# Designing a minibinder against MreB

The target is the rod shape-determining protein MreB from Pseudomonadales.

Target sequence: MRKALTVELYVKVATDTFRISLLSEPGREQSFRSTEVFTTRRLLVGEFSIAENCLKKAIASVVGKSLIPKSVAVVIHPEEMVDGGLSQVEERIYRELCYGAGARKVALWVGKDLSPSELRKLLDKV

Starting binder: MNEEEALLEAFERAFRLFRLYRRLARRGGGKAARLAEYPLRMLERIAELAAEVHEERRERRRQ

Modelled complex:
């Protein structure tokens, strides 16, 4: 039976850092610290282009090379600077960041860490 | 239209311009390669302003 062509990622965002795991391998989280600063005083992702480049490289590293084209789906989960909720502009930043980094499908989550089944439920709603 | 709605619309327009200018910059090369820098700076500044407004609104509600 053919495997699915979609790779599902859980992407956590912290200061100048992305932590990424495959939903299929939740215990194998990898950490990617940006070489340039993207977090500002008021925005976890303030320097958009720096964050986009960092995430693009990080996703490429996790997904790896393949002869079969893969579609990437992301749950993006900001872990910092979320008190009082995200503004609509912040929500748009996270979605566009993921699309620019190569995702075809994006779900945004704020709160406690999610299980793989909860993550799939979020992605199914998109 | 309130302040937050205006900032969201401005952000979305700047972001669309960023995507367009990035495409043009890639095709044009040379000095045109820098075209995306202008709308990039704009969208980032709008986002910082929107973050200030959002923070101020939350603080007023708590008091």
């Amino acid at each position: 039976m053919r495997k699915a062509l979609t790779v599902e990622l859980y992407v956590k965002v912290a200061t100048d850092t992305f932590r990424i795991s495959l939903l299929s391998e939740p215990g194998r989280e990898q950490s990617f610290r940006s070489t340039e600063v993207f977090t500002t005083r008021r925005l976890l992702v303030g320097e958009f282009s720096i964050a986009e480049n960092c995430l693009k490289k990080a996703i490429a590293s996790v997904v790896g090379k393949s002869l079969i084209p893969k579609s990437v789906a992301v749950v993006i989960h900001p872990e910092e600077m979320v008190d009082g909720g995200l503004s609509q502009v912040e929500e748009r930043i996270y979605r566009e960041l993921c699309y620019g980094a190569g995702a075809r499908k994006v779900a945004l989550w704020v709160g406690k860490d999610l299980s793989p089944s909860e993550l799939r439920k979020l992605l199914d709603k998109v | 239209m309130n302040e937050e709605e205006a900032l969201l619309e401005a952000f979305e327009r700047a972001f669309r311009l960023f995507r367009l200018y990035r495409r043009l910059a890639r095709r044009g090369g040379g000095k045109a390669a820098r075209l995306a820098e202008y709308p990039l700076r704009m969208l980032e500044r709008i986002a910082e302003l929107a973050a200030e407004v959002h923070e101020e609104r939350r603080e007023r509600r708590r008091q």

All structures here, and all verdicts on whether a change helps, hurts or preserves binding, come from computation rather than measurement.

## 1. L7E/F11Y/A50G/R58K

Computed binding goes down sharply with L7E/F11Y/A50G/R58K. On the binder's first helix, Y11 keeps the contacts of F11 with target V89, R92 and I93, but brings a hydroxyl into a partly nonpolar patch. On the second helix, G50 gives up alanine's contact with target V89, and glycine may also loosen the helix. The binder's salt bridges to target R42 disappear too, so several causes are plausible. The starting design remains the incumbent.

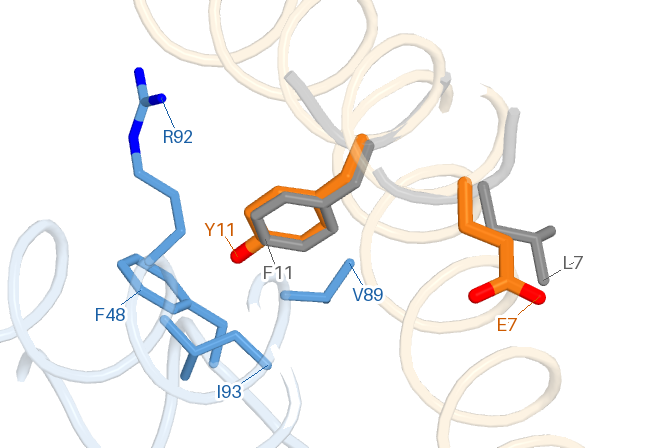
F11Y and L7E near target V89, R92 and I93, with old side chains gray, new ones orange and target residues blue. Each close-up shows one of several predicted models, with close polar atoms joined by dashes; a bond that most other predictions lack is treated as absent in the text.

## 2. F11W/E44N/E52R/E55R

F11W/E44N/E52R/E55R is predicted to strengthen binding. The larger W11 ring retains the old contacts and also reaches target E96. N44 replaces a like-charge encounter with target E47 by a hydrogen bond, while still bonding to the backbone of target F48. Those gains may outweigh the exchange of salt bridges for like-charge contacts with target R42 at binder positions 52 and 55. This candidate becomes the incumbent, carrying all four mutations forward.

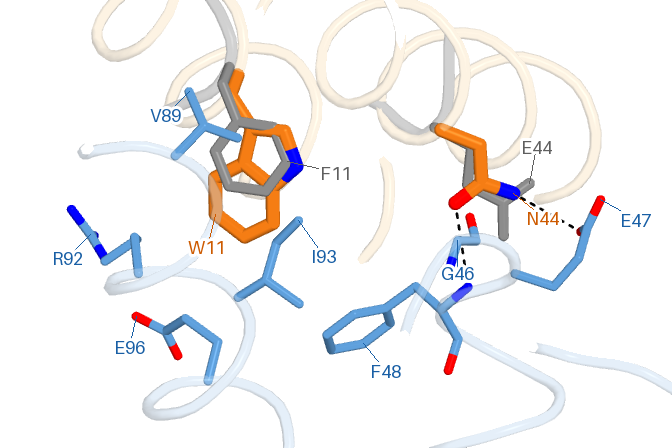
F11W and E44N with target E47, F48, V89, R92, I93 and E96.

## 3. L7M/L40Q/E48R/A51V

The calculation strongly disfavors L7M/L40Q/E48R/A51V. Binder E48 had hydrogen-bonded to target T40 and rested against target L43, whereas R48 lies beside the positive target R42. V51 also leaves target L43, meeting target E90 instead. New hydrogen bonds from Q40 to target E47 and S49 apparently cannot compensate.

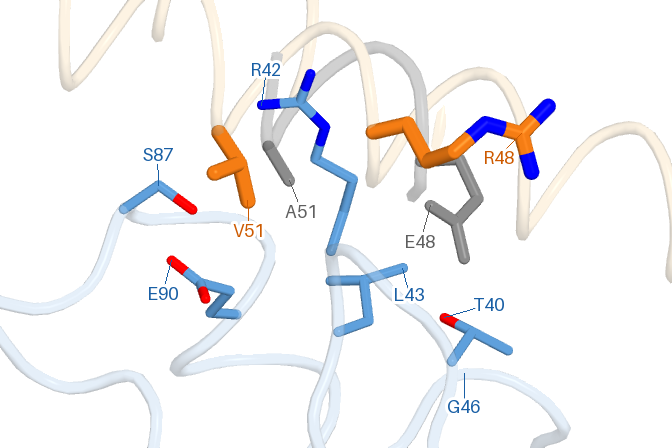
A51V and E48R among target T40, R42, L43 and E90.

## 4. L8F/R22Q/K31R/N44Y

L8F/R22Q/K31R/N44Y ranks about level with the incumbent, which stays. F8 covers target Q88, V89 and R92 just as leucine did. Q22 loses the salt bridge to target E52, but binder R19 takes it over. Y44 trades hydrogen bonds for contact with target T40, L43 and G46, while binder E48 loses its bond to T40. Gains and losses may cancel.

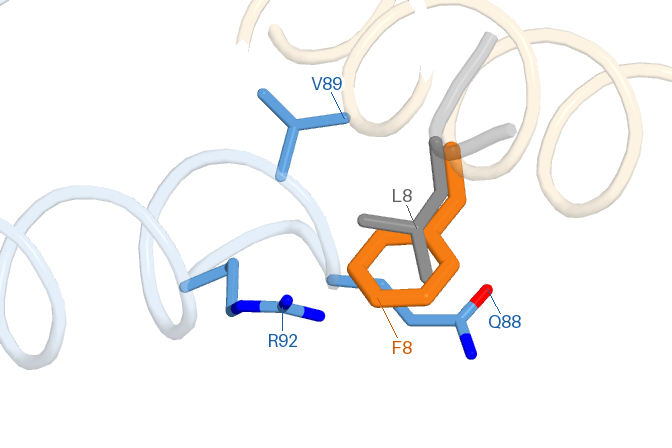
L8F beside target Q88, V89 and R92.

## 5. F15T/A47N/E48L/R55H

For F15T/A47N/E48L/R55H the predicted effect is strongly negative. No reliable bound arrangement emerges, so only the old contacts can guide us. T15 removes the ring that lay against target F48 and E96, and L48 cannot hydrogen-bond to target T40. N47 puts a polar group where alanine grazed the nonpolar target residues L43, V89 and I93.

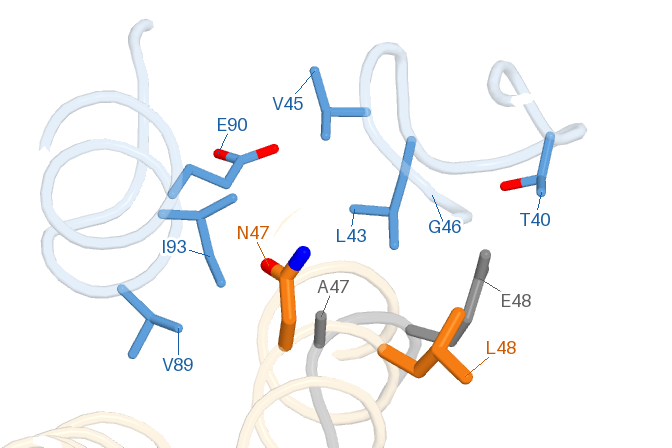
A47N and E48L in the region of target T40, L43, V89 and I93.

## 6. L8M/F15Y/L40N/A47L

L8M/F15Y/L40N/A47L ranks far lower than the incumbent. M8 and Y15 keep their predecessors' partners, N40 turns a contact with target S49 into a hydrogen bond, and L47 presses more fully against target L43, V89 and I93. These contacts do not explain the drop, though crowding at position 47 or burial of the Y15 hydroxyl might.

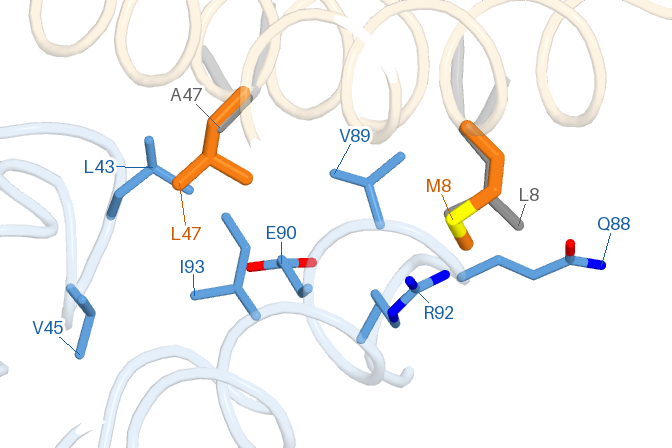
A47L and L8M near target L43, Q88, V89, R92 and I93.

## 7. A6R/L8F/P39N/R61A

Computed binding goes up with A6R/L8F/P39N/R61A. Only position 8 has steady target contacts, still with Q88, V89 and R92, and W11 actually loses touch with target E96. The aromatic F8 may cover its patch better, but it brought no net gain in candidate 4. Removing a proline from the second helix could also help. All four mutations pass into the new incumbent.

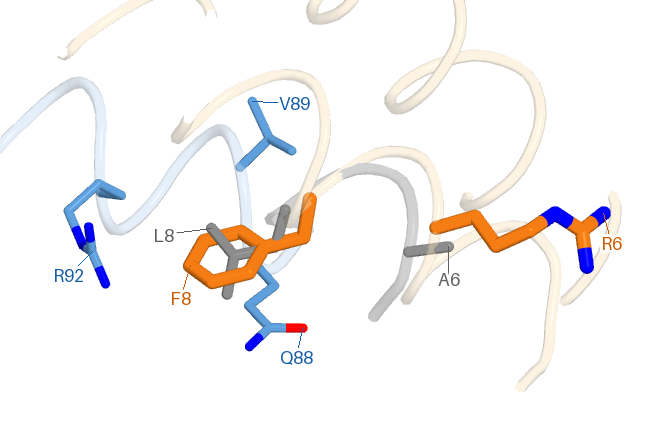
L8F and A6R, shown with target Q88, V89 and R92.

## 8. F8I/F15N/E48W/R55K

F8I/F15N/E48W/R55K is predicted to weaken binding greatly. I8 no longer reaches target R92. N15 hydrogen-bonds to target E96 but abandons target F48, and W48 leaves target T40 and L43 for R42. K55 loses arginine's bond to the backbone of target R42. Losing nonpolar cover and polar anchoring together is a likely cause.

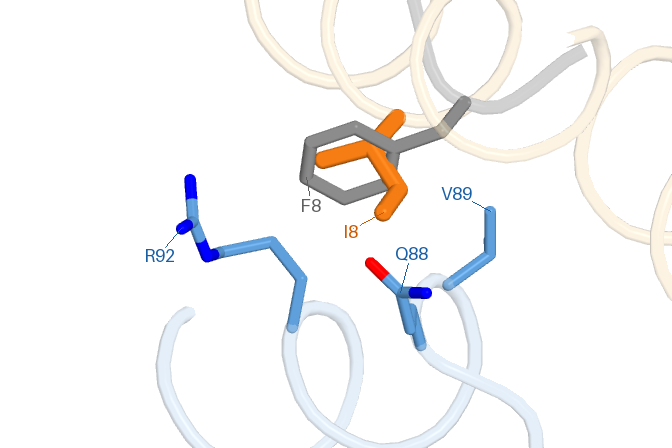
F8I beside target Q88, V89 and R92.

## 9. L7V/W11L/A51R/R58E

L7V/W11L/A51R/R58E is heavily disfavored by the calculation, and the binder cannot be placed with confidence. L11 removes the broad ring that covered target V89, R92 and I93. R51 introduces a long, charged side chain where alanine sat against target L43. Either could disrupt the fit.

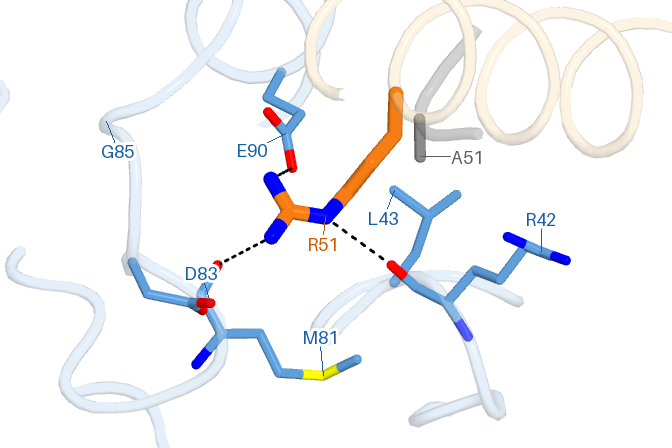
A51R near target R42, L43 and E90.

## 10. K31R/L43A/R55E/R58K

Computed binding holds roughly steady with K31R/L43A/R55E/R58K, so the incumbent stays. Binder A43 loses leucine's contact with target F48, while E55 restores a salt bridge to target R42. K58 remains against target G84, its backbone hydrogen bond shifting from G84 to D83. Position 55 thus seems to accept either charge.

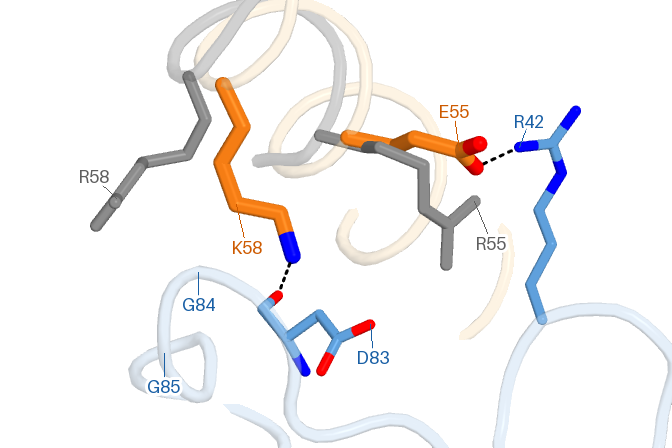
R58K and R55E with target R42, D83 and G84.

## 11. F18W/R19L/N44D/A47G

The predicted effect of F18W/R19L/N44D/A47G is neutral, and the incumbent is retained. W18 keeps target F48 and adds S49, while L19 gives up only a glancing contact with target E96. D44 brings negative charge back beside target E47 but preserves the bond to the backbone of target F48. Binder position 47, only lightly engaged, appears to tolerate shrinking.

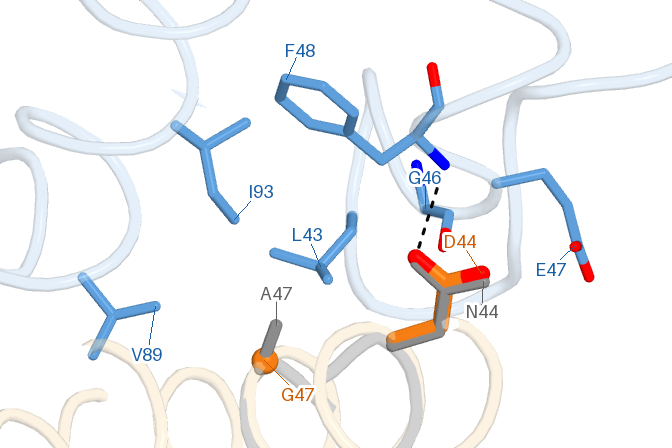
N44D and A47G near target L43, E47, F48 and V89.

## 12. F8L/R19V/L43Y/R52Q

With F8L/R19V/L43Y/R52Q, computed binding goes down steeply. L8 keeps the same partners, and Q52 only brushes target R42, where arginine had fuller contact. Binder Y43 still meets target F48, but binder F18 loses that ring and L40 loses target S49. The bulkier tyrosine may displace its neighbors, although reverting position 8 could also contribute.

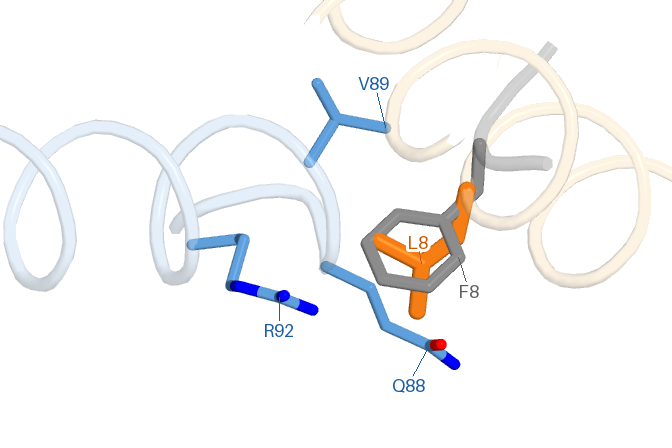
F8L beside target Q88, V89 and R92.

## 13. E4V/R22K/R55Q/R58L

E4V/R22K/R55Q/R58L leaves the ranking essentially unchanged, and the incumbent stands. K22 drops the salt bridge to target E52, and binder R19 again steps in. Q55 and L58 lose hydrogen bonds to the backbones of target R42 and G84, respectively, though L58 still lies against G84. These peripheral bonds look dispensable.

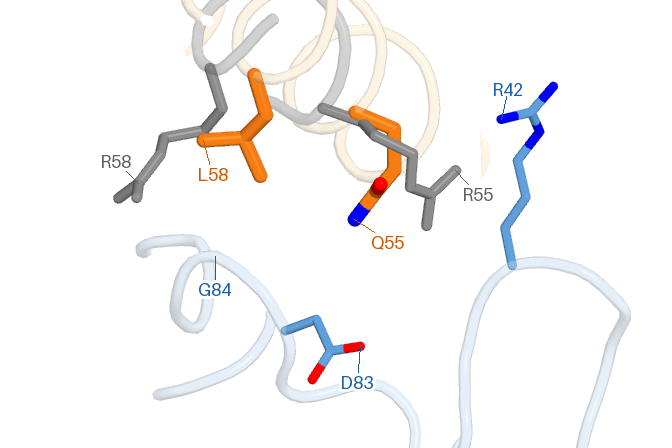
R55Q and R58L with target R42, D83 and G84.

## 14. L7K/E12Y/L43F/E48L

The calculation places L7K/E12Y/L43F/E48L far lower. Y12 replaces the salt bridge to target R92 with a hydrogen bond, and binder F43 stays on target F48. L48 leaves target T40 and L43 for R42. Binder N44, A51 and H54 also lose contacts, suggesting that much of the second helix sits less well.

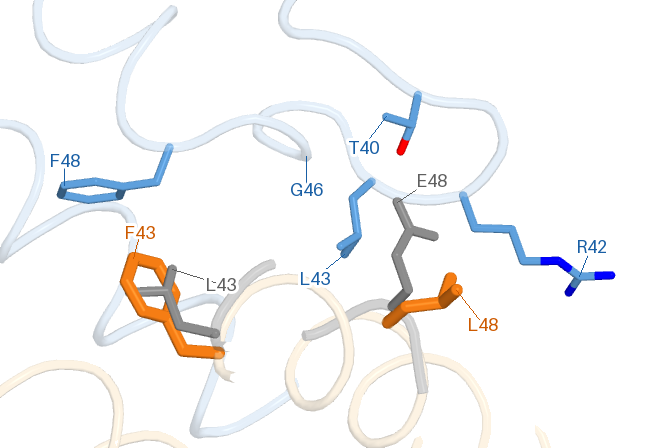
E48L and L43F among target T40, R42, L43 and F48.

## 15. L7V/F15L/R52L/H54F

L7V/F15L/R52L/H54F has a negative predicted effect. L15 still touches target F48 and E96, but with a smaller side chain, and binder F18 loses F48. F54 lies along the target's G85–S87 loop but cannot make histidine's hydrogen bond to the G85 backbone. L52 removes a like charge beside target R42, evidently without offsetting the losses.

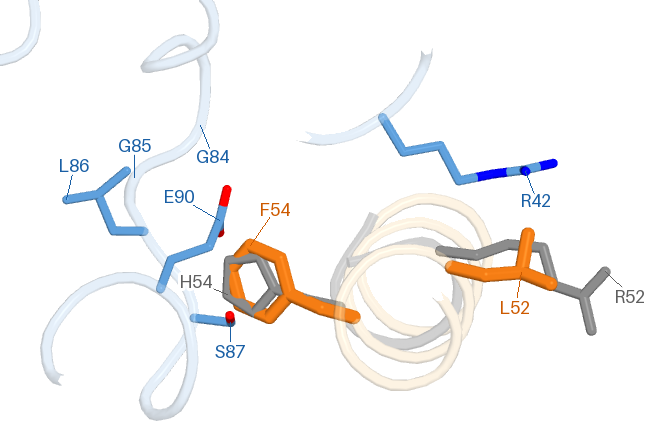
H54F and R52L near target R42, G85, L86 and S87.

## 16. F15R/E48T/A50Q/R52W

A large fall in computed binding follows F15R/E48T/A50Q/R52W. R15 gains a salt bridge to target E96, but loses target F48 and approaches the positive target R92. T48 gives up target T40 and L43. Q50 adds hydrogen bonds to target S87 and the V89 backbone, yet new polar contacts seem a poor exchange for the original fit.

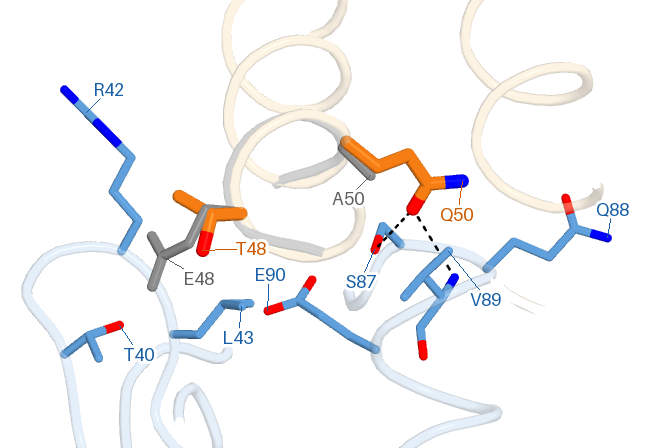
A50Q and E48T with target T40, R42, L43, S87 and V89.

## 17. E12D/F18T/L43A/R58E

E12D/F18T/L43A/R58E is neither favored nor disfavored by the calculation, so the incumbent remains. D12 preserves the salt bridge to target R92, and E58 touches target G84 without the former hydrogen bond. Binder T18 and A43 both release target F48, but binder L40 now reaches it and F15 is still present, which may explain the tolerance.

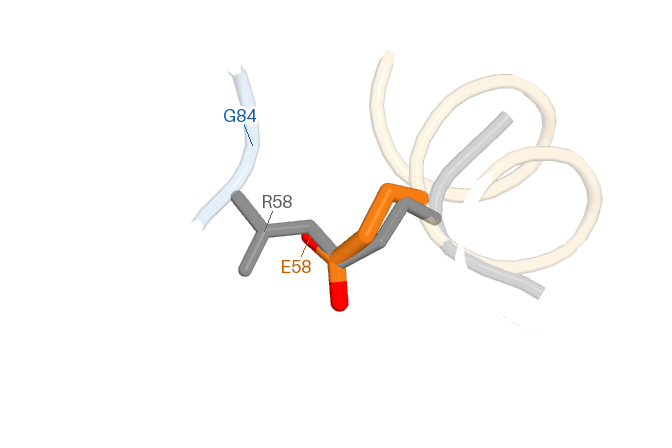
R58E next to target G84.

## 18. E4Q/R19Y/L40F/E48N

E4Q/R19Y/L40F/E48N is predicted to weaken binding substantially. N48 only skims target T40, R42 and L43, losing the T40 hydrogen bond, and F40 makes only light contact around target S49. Y19 reaches target F48 and hydrogen-bonds to target E52, but binder F18 and L43 lose F48. Looser seating of the second helix may be responsible.

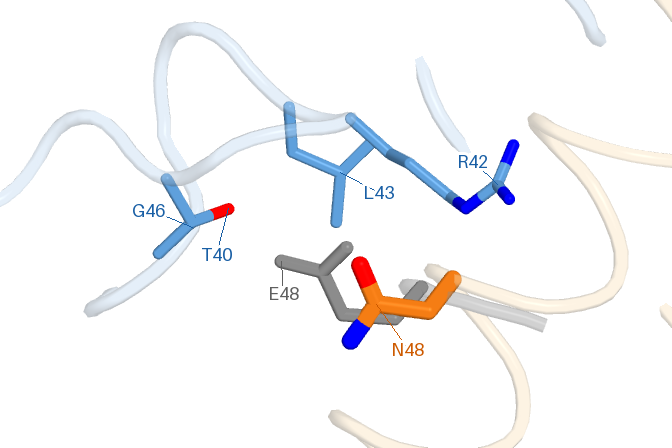
E48N near target T40, R42 and L43.

## The resulting design

The best design is candidate 7, which combines F11W/E44N/E52R/E55R with A6R/L8F/P39N/R61A. It ranks higher than the start, and its interface is predicted with confidence.

Final binder: MNEEERLFEAWERAFRLFRLYRRLARRGGGKAARLAEYNLRMLNRIAELAARVHRERRERARQ

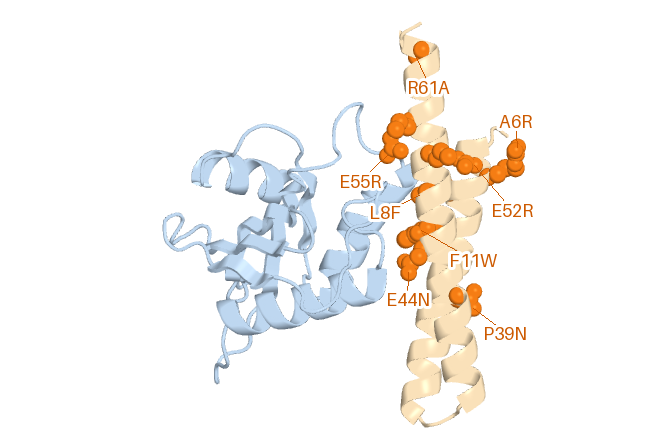
The final complex, with the target pale blue, the binder pale orange and side chains that differ from the start as orange spheres.

## What this target wants from a binder

Because the mutations came in groups, each preference is an inference. On the first helix, the predictions favor large aromatic side chains: F8 and W11 over the target surface around V89 and R92, and F15 against target F48 and E96. Every candidate that replaced F15 ranked lower. An acidic residue at binder position 12 suits target R92.

On the second helix, the predictions favor keeping E48, which hydrogen-bonds to target T40 and rests against target L43. Every replacement came with a large predicted loss, although candidate 4 shows that the bond itself is not indispensable. They also favor alanine at 50 and 51, a small residue at 47, leucine at 40 and histidine at 54. N44 suits target E47 and the F48 backbone, but other residues are tolerated there.

Binder positions 18, 19, 22, 55 and 58 appear more forgiving. Position 43 accepts alanine, whereas aromatic residues there accompanied steep drops. Candidates that altered L7 or R52 also ranked lower, for reasons the contacts leave unclear. Overall, the predictions argue against enlarging the small residues facing the target, or giving up the central aromatic rings for extra hydrogen bonds and salt bridges.